# Minibinder design against a DUF3800 domain-containing protein

The target was a bacterial DUF3800 domain-containing protein.

Target sequence: MGIVMFVDETTSGSRSDGWGLEIAEERLAVGELIRRRVFQEVAEYNARTPAVFQGLVQPEDTERVLNGYALRTPRRIDPETQTELALKAFAGNGFLVLVGDRQVTELDEEIDLVLGTEVTFLKLVPLVGG

Starting binder sequence: SLEEAEAKVREVLDTMYYQFLKMGYDEKIVAEAIERAERYLVDKLRSGERVSFTTKETILTAYYYLEKLNQ

Co-folded model of the target and the binder:
Amino acid sequence: MGIVMFVDETTSGSRSDGWGLEIAEERLAVGELIRRRVFQEVAEYNARTPAVFQGLVQPEDTERVLNGYALRTPRRIDPETQTELALKAFAGNGFLVLVGDRQVTELDEEIDLVLGTEVTFLKLVPLVGG
Amino acid sequence: SLEEAEAKVREVLDTMYYQFLKMGYDEKIVAEAIERAERYLVDKLRSGERVSFTTKETILTAYYYLEKLNQ
């Protein structure tokens, strides 16, 4: 059992303060780790339903703002739907996952959490193309 | 060692080649971005300016060249 530290970064070098999630397992698949994170951030959002959701991926019917995603209408977020969005984003490289200094690329790839390693979610900013 | 540092850079860049293609970038642009990133990073290692690069540093270097070339 331990606390996994999540850090979010962008390709521009912006880095969030880390936050921790207690996870009992010593090993988890990447997909389950993402699910655990999303369920936690949704639960925290749903407790007070602030104007801005501060989470991994954009929920439906929101607008991107400096500190997250602004909901157009007050509502609770469905953690299963949000998890599906996050897993889809990972599969399409909407964000990369680094465990310590190692990139993990597949949802079924197992991560050894007993090493106390930091997990970085690196968001690749889409290029504004012509 | 220098060999290990260069090998790591190349391994990360190989992964990023396929990741950028999966994201929909043009293959010629991806190949050029990766080549430039490799040259930059390996030159820094061989000159002694750097002893090693992290996976994150290598990814960001590749993305920098990809972004520059894709415009």

All structures and binding effects described here were computed, and none was measured.

## Helix 3 and the loop before it

The first mutant changed binder threonine 55 to asparagine and leucine 60 to serine, and its predicted binding fell far below the baseline (the best design so far, here the starting one). Thr55 had hydrogen-bonded to target Asp101, and Leu60 had rested against target Thr11 and Leu122. The mutant could not be placed reliably on the target, and either replacement could have been responsible.

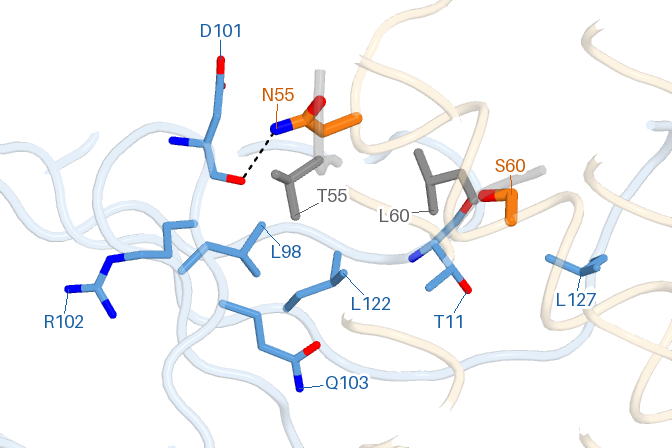
Threonine 55 to asparagine and leucine 60 to serine near target Thr11, Asp101 and Leu122, with old side chains gray, new ones orange and target residues blue. Throughout, dashed lines are the polar contacts of just the one model drawn; only those that persist from model to model count as bonds in the text.

Leucine 66 to lysine was flagged for a large predicted loss of affinity. Leu66 had made no lasting target contact, yet the mutant had no dependable binding position. The contacts did not explain this, though a charge here may have disturbed the binder's own packing.

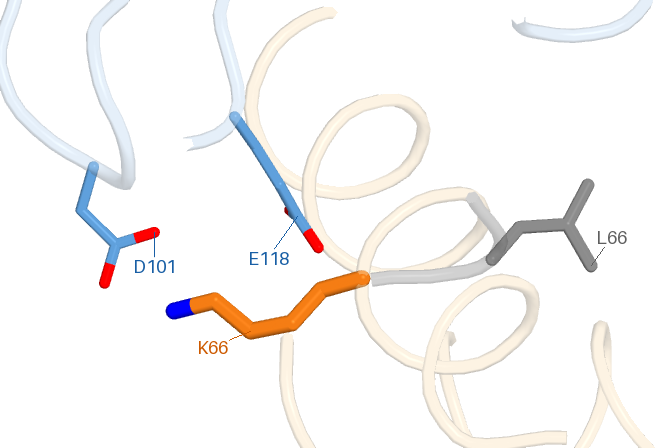
Leucine 66 to lysine, with the old binder overlaid on the new pose and target Asp101 and Glu118 drawn.

Tyrosine 63 to leucine was predicted to lower affinity. Tyr63 had lain against target Thr11, Leu124 and Val125 and hydrogen-bonded to the Val125 backbone. Leucine reached only Leu124, suggesting that this patch needed the breadth of a ring.

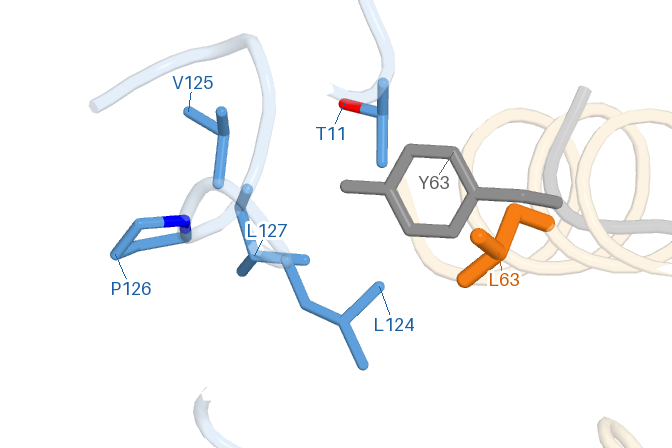
Tyrosine 63 to leucine, near target Thr11, Leu124 and Val125.

The glutamate 67 to arginine mutant underperformed the baseline in modelled binding. Both side chains leaned on target Leu127, so the contacts offered no clear reason.

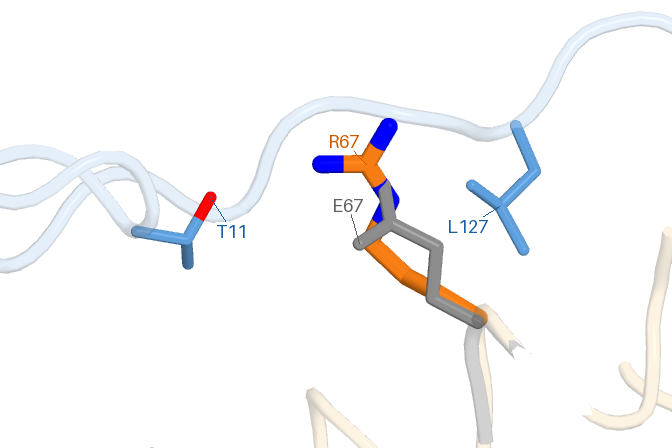
Glutamate 67 to arginine, near target Thr11 and Leu127.

Glutamate 67 to glutamine was flagged for a predicted affinity gain and entered the baseline. The contact with target Leu127 persisted. A neutral amide may have suited that nonpolar neighbour better than a charge did, at least in this version of the binder.

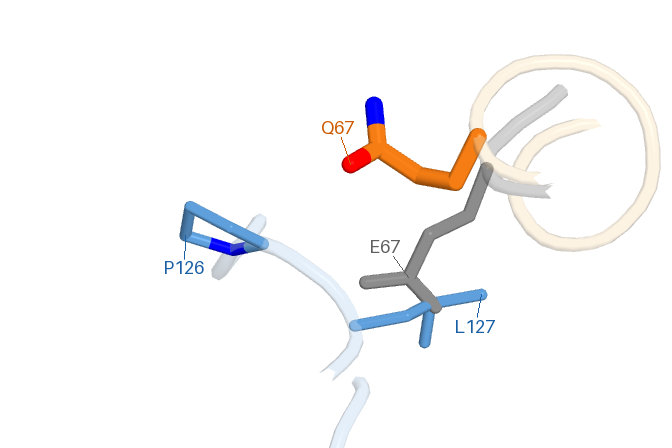
Glutamate 67 to glutamine, near target Pro126 and Leu127.

Leucine 60 to isoleucine was computed to enhance affinity and was also kept. In this background both residues sat against target Thr11, while the replacement cost binder Tyr63 its hydrogen bond to the target Val125 backbone. Isoleucine branches closer to the main chain and may have fitted better, but the contacts did not account for the gain.

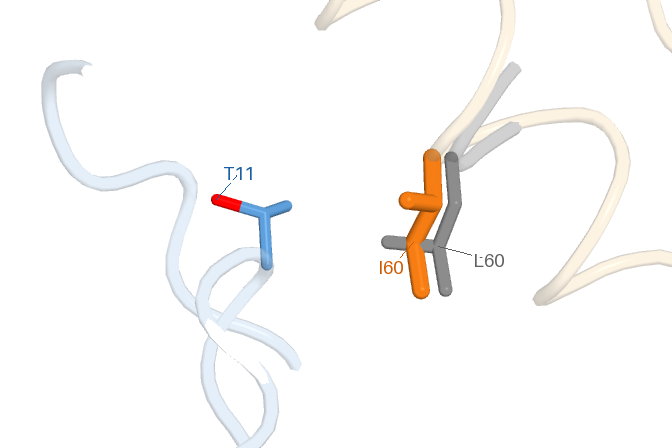
Leucine 60 to isoleucine, beside target Thr11.

The valine 51 to glutamate mutant matched the baseline in predicted binding and was not kept. Neither side chain engaged the target steadily from this loop position, which probably explained why the charge was tolerated.

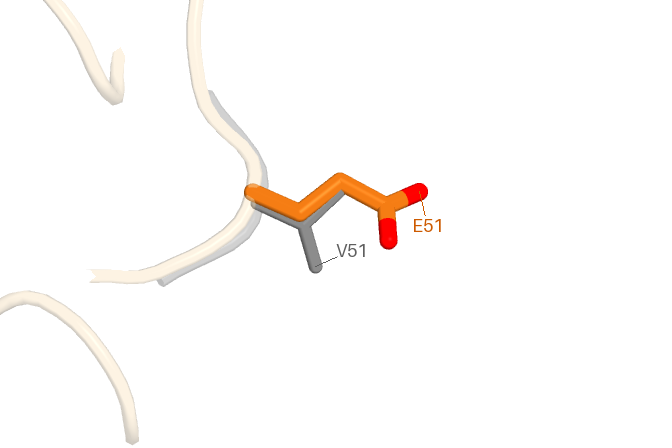
Valine 51 to glutamate, with no target residue near enough to draw.

Lysine 68 to glutamate was flagged as making little difference to predicted affinity and was set aside. The lysine's faint contact with target Leu127 disappeared. So did a hydrogen bond that binder Gln67 had by then formed to the Leu127 backbone, suggesting that this bond was dispensable.

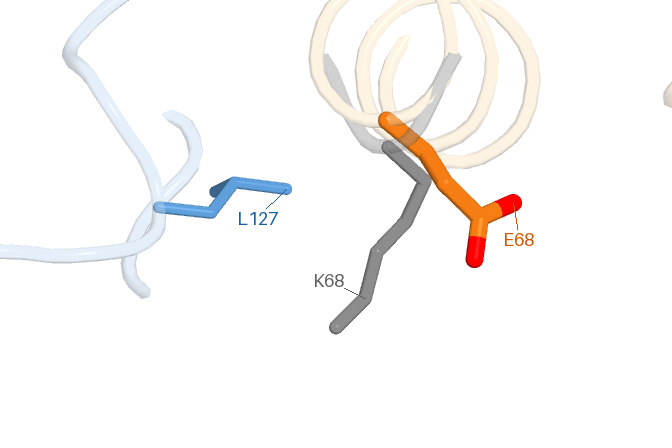
Lysine 68 to glutamate, near target Leu127.

Threonine 54 to serine with glutamine 67 to glutamate was predicted to preserve affinity, and the baseline stood. Either residue at loop position 54 only grazed target Asp101. Glu67 retained the packing and backbone hydrogen bond with target Leu127 but lost contact with target Pro126. Glutamine's earlier advantage may therefore have depended on context, or the serine may have offset its loss.

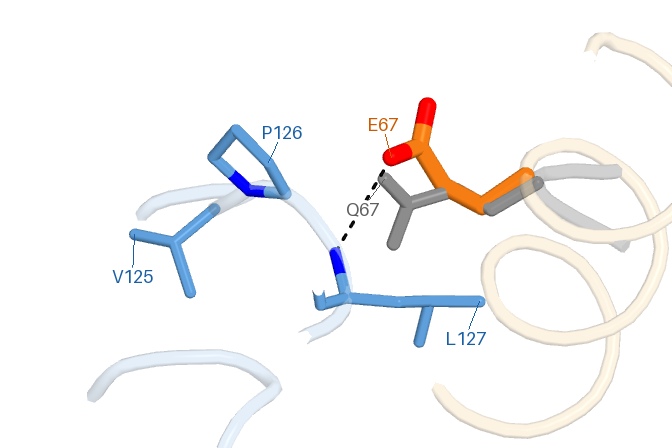
Glutamine 67 to glutamate, near target Val125, Pro126 and Leu127.

The lysine 68 to isoleucine mutant paralleled the baseline in modelled binding and was not adopted. Isoleucine brushed target Leu127 as lightly as lysine had, so its nonpolar surface apparently found little to cover.

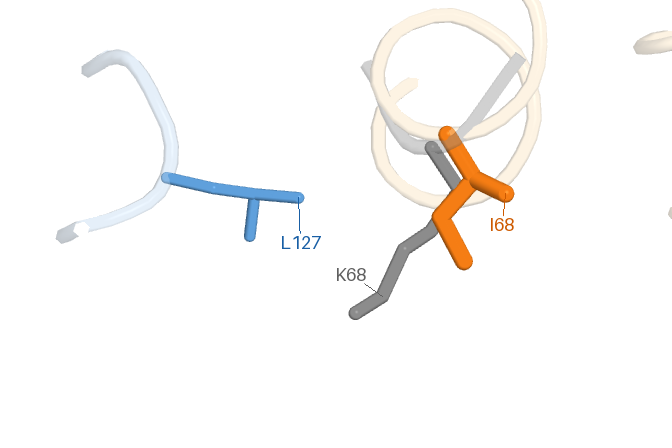
Lysine 68 to isoleucine, near target Leu127.

## Helices 1 and 3 around target Leu124 and Asp101

Phenylalanine 20 to methionine, in binder helix 1, was flagged for a large predicted affinity loss. Phe20 had only skimmed target Leu124, and methionine made no stable contact. Elsewhere, binder Gln19 gained a hydrogen bond to target Gln103, binder Ile59 reached target Leu122, and binder Gln67 lost its bond to the target Leu127 backbone. These shifts hardly explained so large a drop, and the ring may instead have braced the binder's helices.

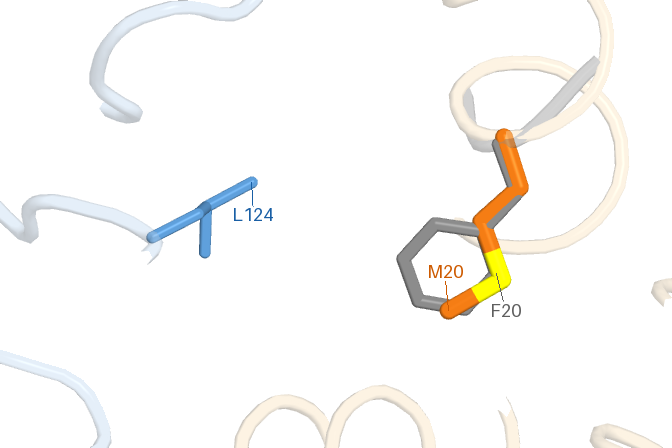
Phenylalanine 20 to methionine, near target Leu124.

Threonine 54 to tyrosine with lysine 68 to valine was computed to lower affinity. Position 54 went from a glancing contact with target Asp101 to a hydrogen bond through its own backbone, while Val68 stayed at the fringe of target Leu127. Binder Lys56 and Ile59 gained packing against target Leu98 and Leu122, respectively, but binder Lys8 lost its salt bridge to Asp101. That loss may have outweighed the gains, although neither replacement was tested alone.

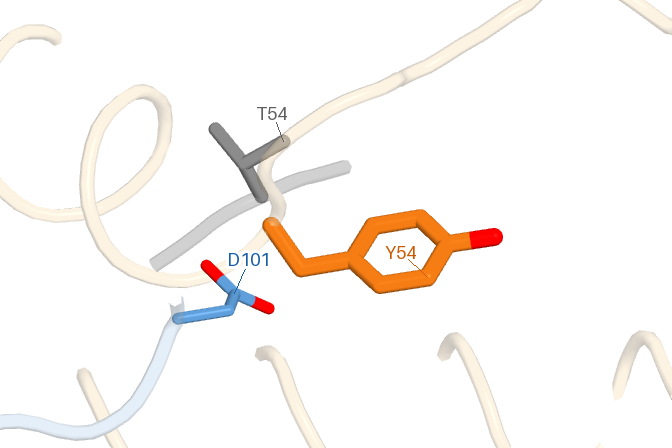
Threonine 54 to tyrosine, beside target Asp101.

The methionine 23 to valine mutant ran level with the baseline in predicted binding and was not kept. From helix 1, Met23 had spanned target Asn93 and Leu124. The shorter valine met target Gly92 and Asn93, apparently an even trade.

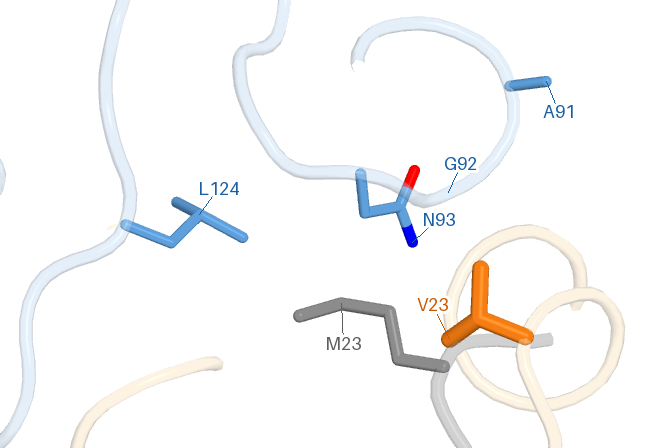
Methionine 23 to valine, near target Gly92, Asn93 and Leu124.

Threonine 55 to arginine with tyrosine 63 to phenylalanine was flagged for a steep fall in predicted affinity. Arg55 kept the backbone-mediated bonds with target Asp101 and added packing against target Gln103, but lost threonine's bond to the Asp101 side chain. Phe63 covered the same target residues as tyrosine, and binder Gln67 lost its bond to the target Leu127 backbone. Losing the small hydroxyl-bearing residue beside Asp101 was a plausible cause, but the pairing left this unproven.

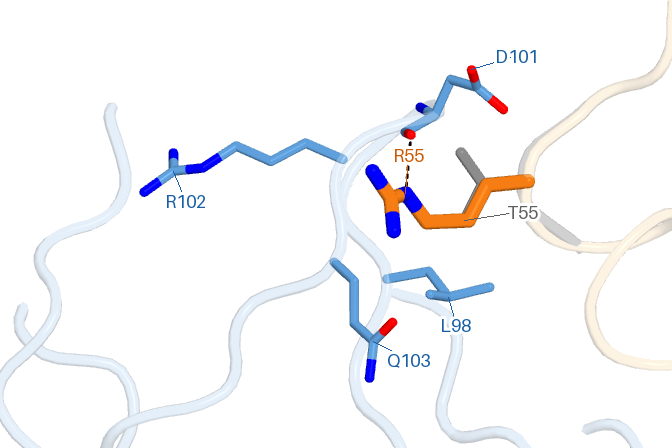
Threonine 55 to arginine, near target Leu98, Asp101 and Gln103.

Methionine 23 to glycine with lysine 56 to glycine was predicted to weaken binding. Gly23 lost target Leu124 and scarcely reached target Asn93. Lys56 had formed a salt bridge with target Glu9, despite the like charge of target Arg15 nearby, whereas Gly56 only brushed target Leu98 and Asp101. Binder Ile59 gained contact with target Leu122, apparently too little to compensate. Glycine also tends to loosen helices, so either replacement could have cost both contacts and stability.

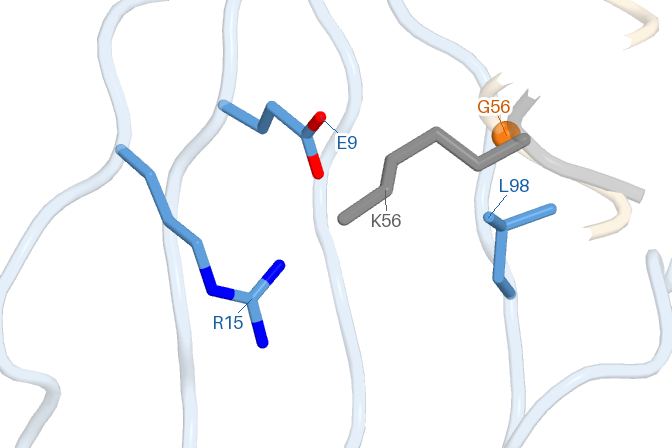
Lysine 56 to glycine, near target Glu9, Arg15 and Leu98.

The lysine 68 to tyrosine mutant was on a par with the baseline in computed binding and was dropped. Tyrosine gave up the slight contact with target Leu127 and found no steady substitute, again suggesting that position 68 contributed little.

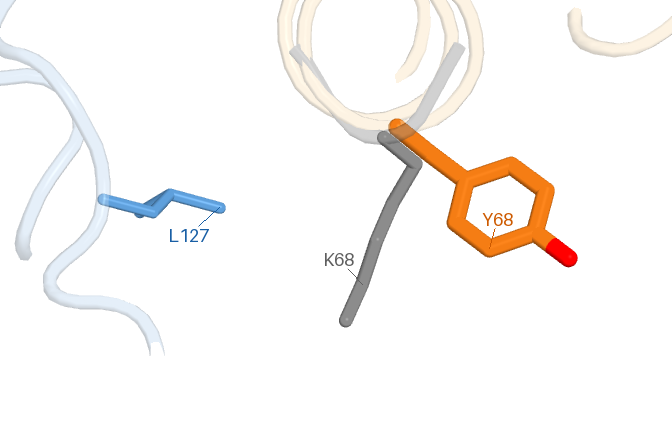
Lysine 68 to tyrosine, near target Leu127.

## Helix 1 beside target Asn93 and Leu96

Glutamate 3 to arginine with glutamine 19 to isoleucine was flagged for a predicted affinity gain, and both replacements joined the baseline. Position 3 had no persistent target contact before or after. Gln19 had hydrogen-bonded to target Asn93 and lain against it and target Thr105. Ile19 gave up those bonds and packed against target Asn93 and Leu96, while binder Ile59 reached target Leu122. Better nonpolar coverage of Leu96 was a plausible explanation, though the charge reversal at position 3 could also have contributed.

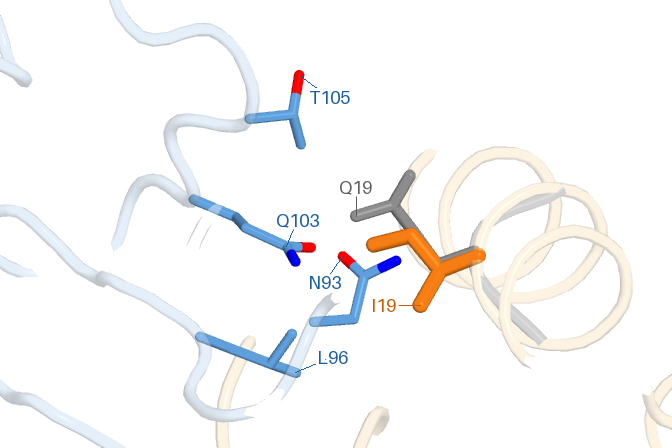
Glutamine 19 to isoleucine, near target Asn93, Leu96 and Thr105.

Isoleucine 19 to asparagine with tyrosine 64 to phenylalanine was computed to lower affinity, leaving the baseline unchanged. Asn19 stayed against target Asn93 and bonded to it through its own backbone, but lost target Leu96. On helix 3, Phe64 only grazed target Leu127, where tyrosine had packed. Reduced packing at either site could have caused the decline.

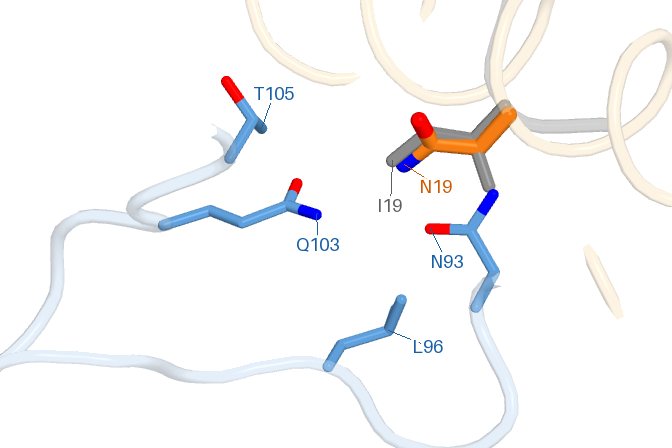
Isoleucine 19 to asparagine, near target Asn93 and Leu96.

## The whole interface

The best design carried glutamate 3 to arginine, glutamine 19 to isoleucine, leucine 60 to isoleucine and glutamate 67 to glutamine. Its predicted binding was far better than that of the starting design, and its interface was modelled with confidence.

Final binder sequence: SLREAEAKVREVLDTMYYIFLKMGYDEKIVAEAIERAERYLVDKLRSGERVSFTTKETIITAYYYLQKLNQ

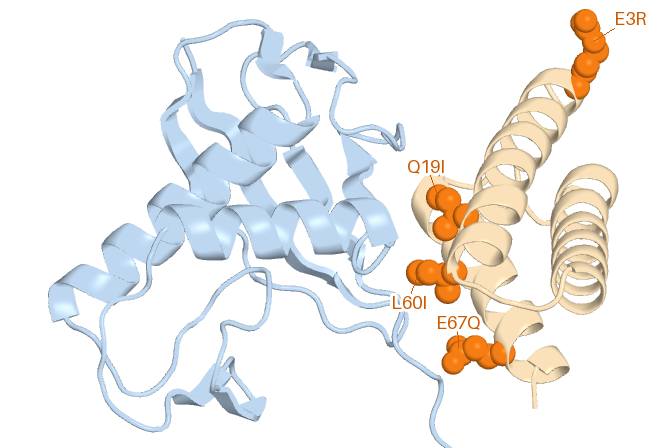
The final complex, with the target pale blue, the binder pale orange and side chains that differ from the start as orange spheres.

The predictions favored a binder that covered the target's leucines with nonpolar and aromatic side chains. Binder Met16, Ile19 and Ile59 gathered on target Leu96, with Ile59 also reaching target Leu122. Isoleucine suited binder position 60 against target Thr11, and tyrosine suited position 63 across target Thr11, Leu124 and Val125. Binder Tyr64 and Gln67 lay against target Leu127, while position 23 accepted either methionine or valine beside target Asn93.

Around that surface, the favored design kept its polar anchors. Binder Thr55 supplied a compact hydroxyl and Lys8 a positive charge to target Asp101, binder Lys56 paired with target Glu9, and binder Lys22 bonded to the target Ala91 backbone. Support for binder positions 8, 16, 22 and 59 came from contacts alone, since they were never replaced.

The predictions argued against methionine at binder position 20 and lysine at 66, even though Phe20 and Leu66 made little or no target contact, and against leucine at 63 and arginine at 67. Paired replacements that removed Thr55, put glycines at 23 and 56, or combined Tyr54 with Val68 or Asn19 with Phe64 were also disfavored. Single replacements at binder positions 51 and 68 offered no predicted benefit.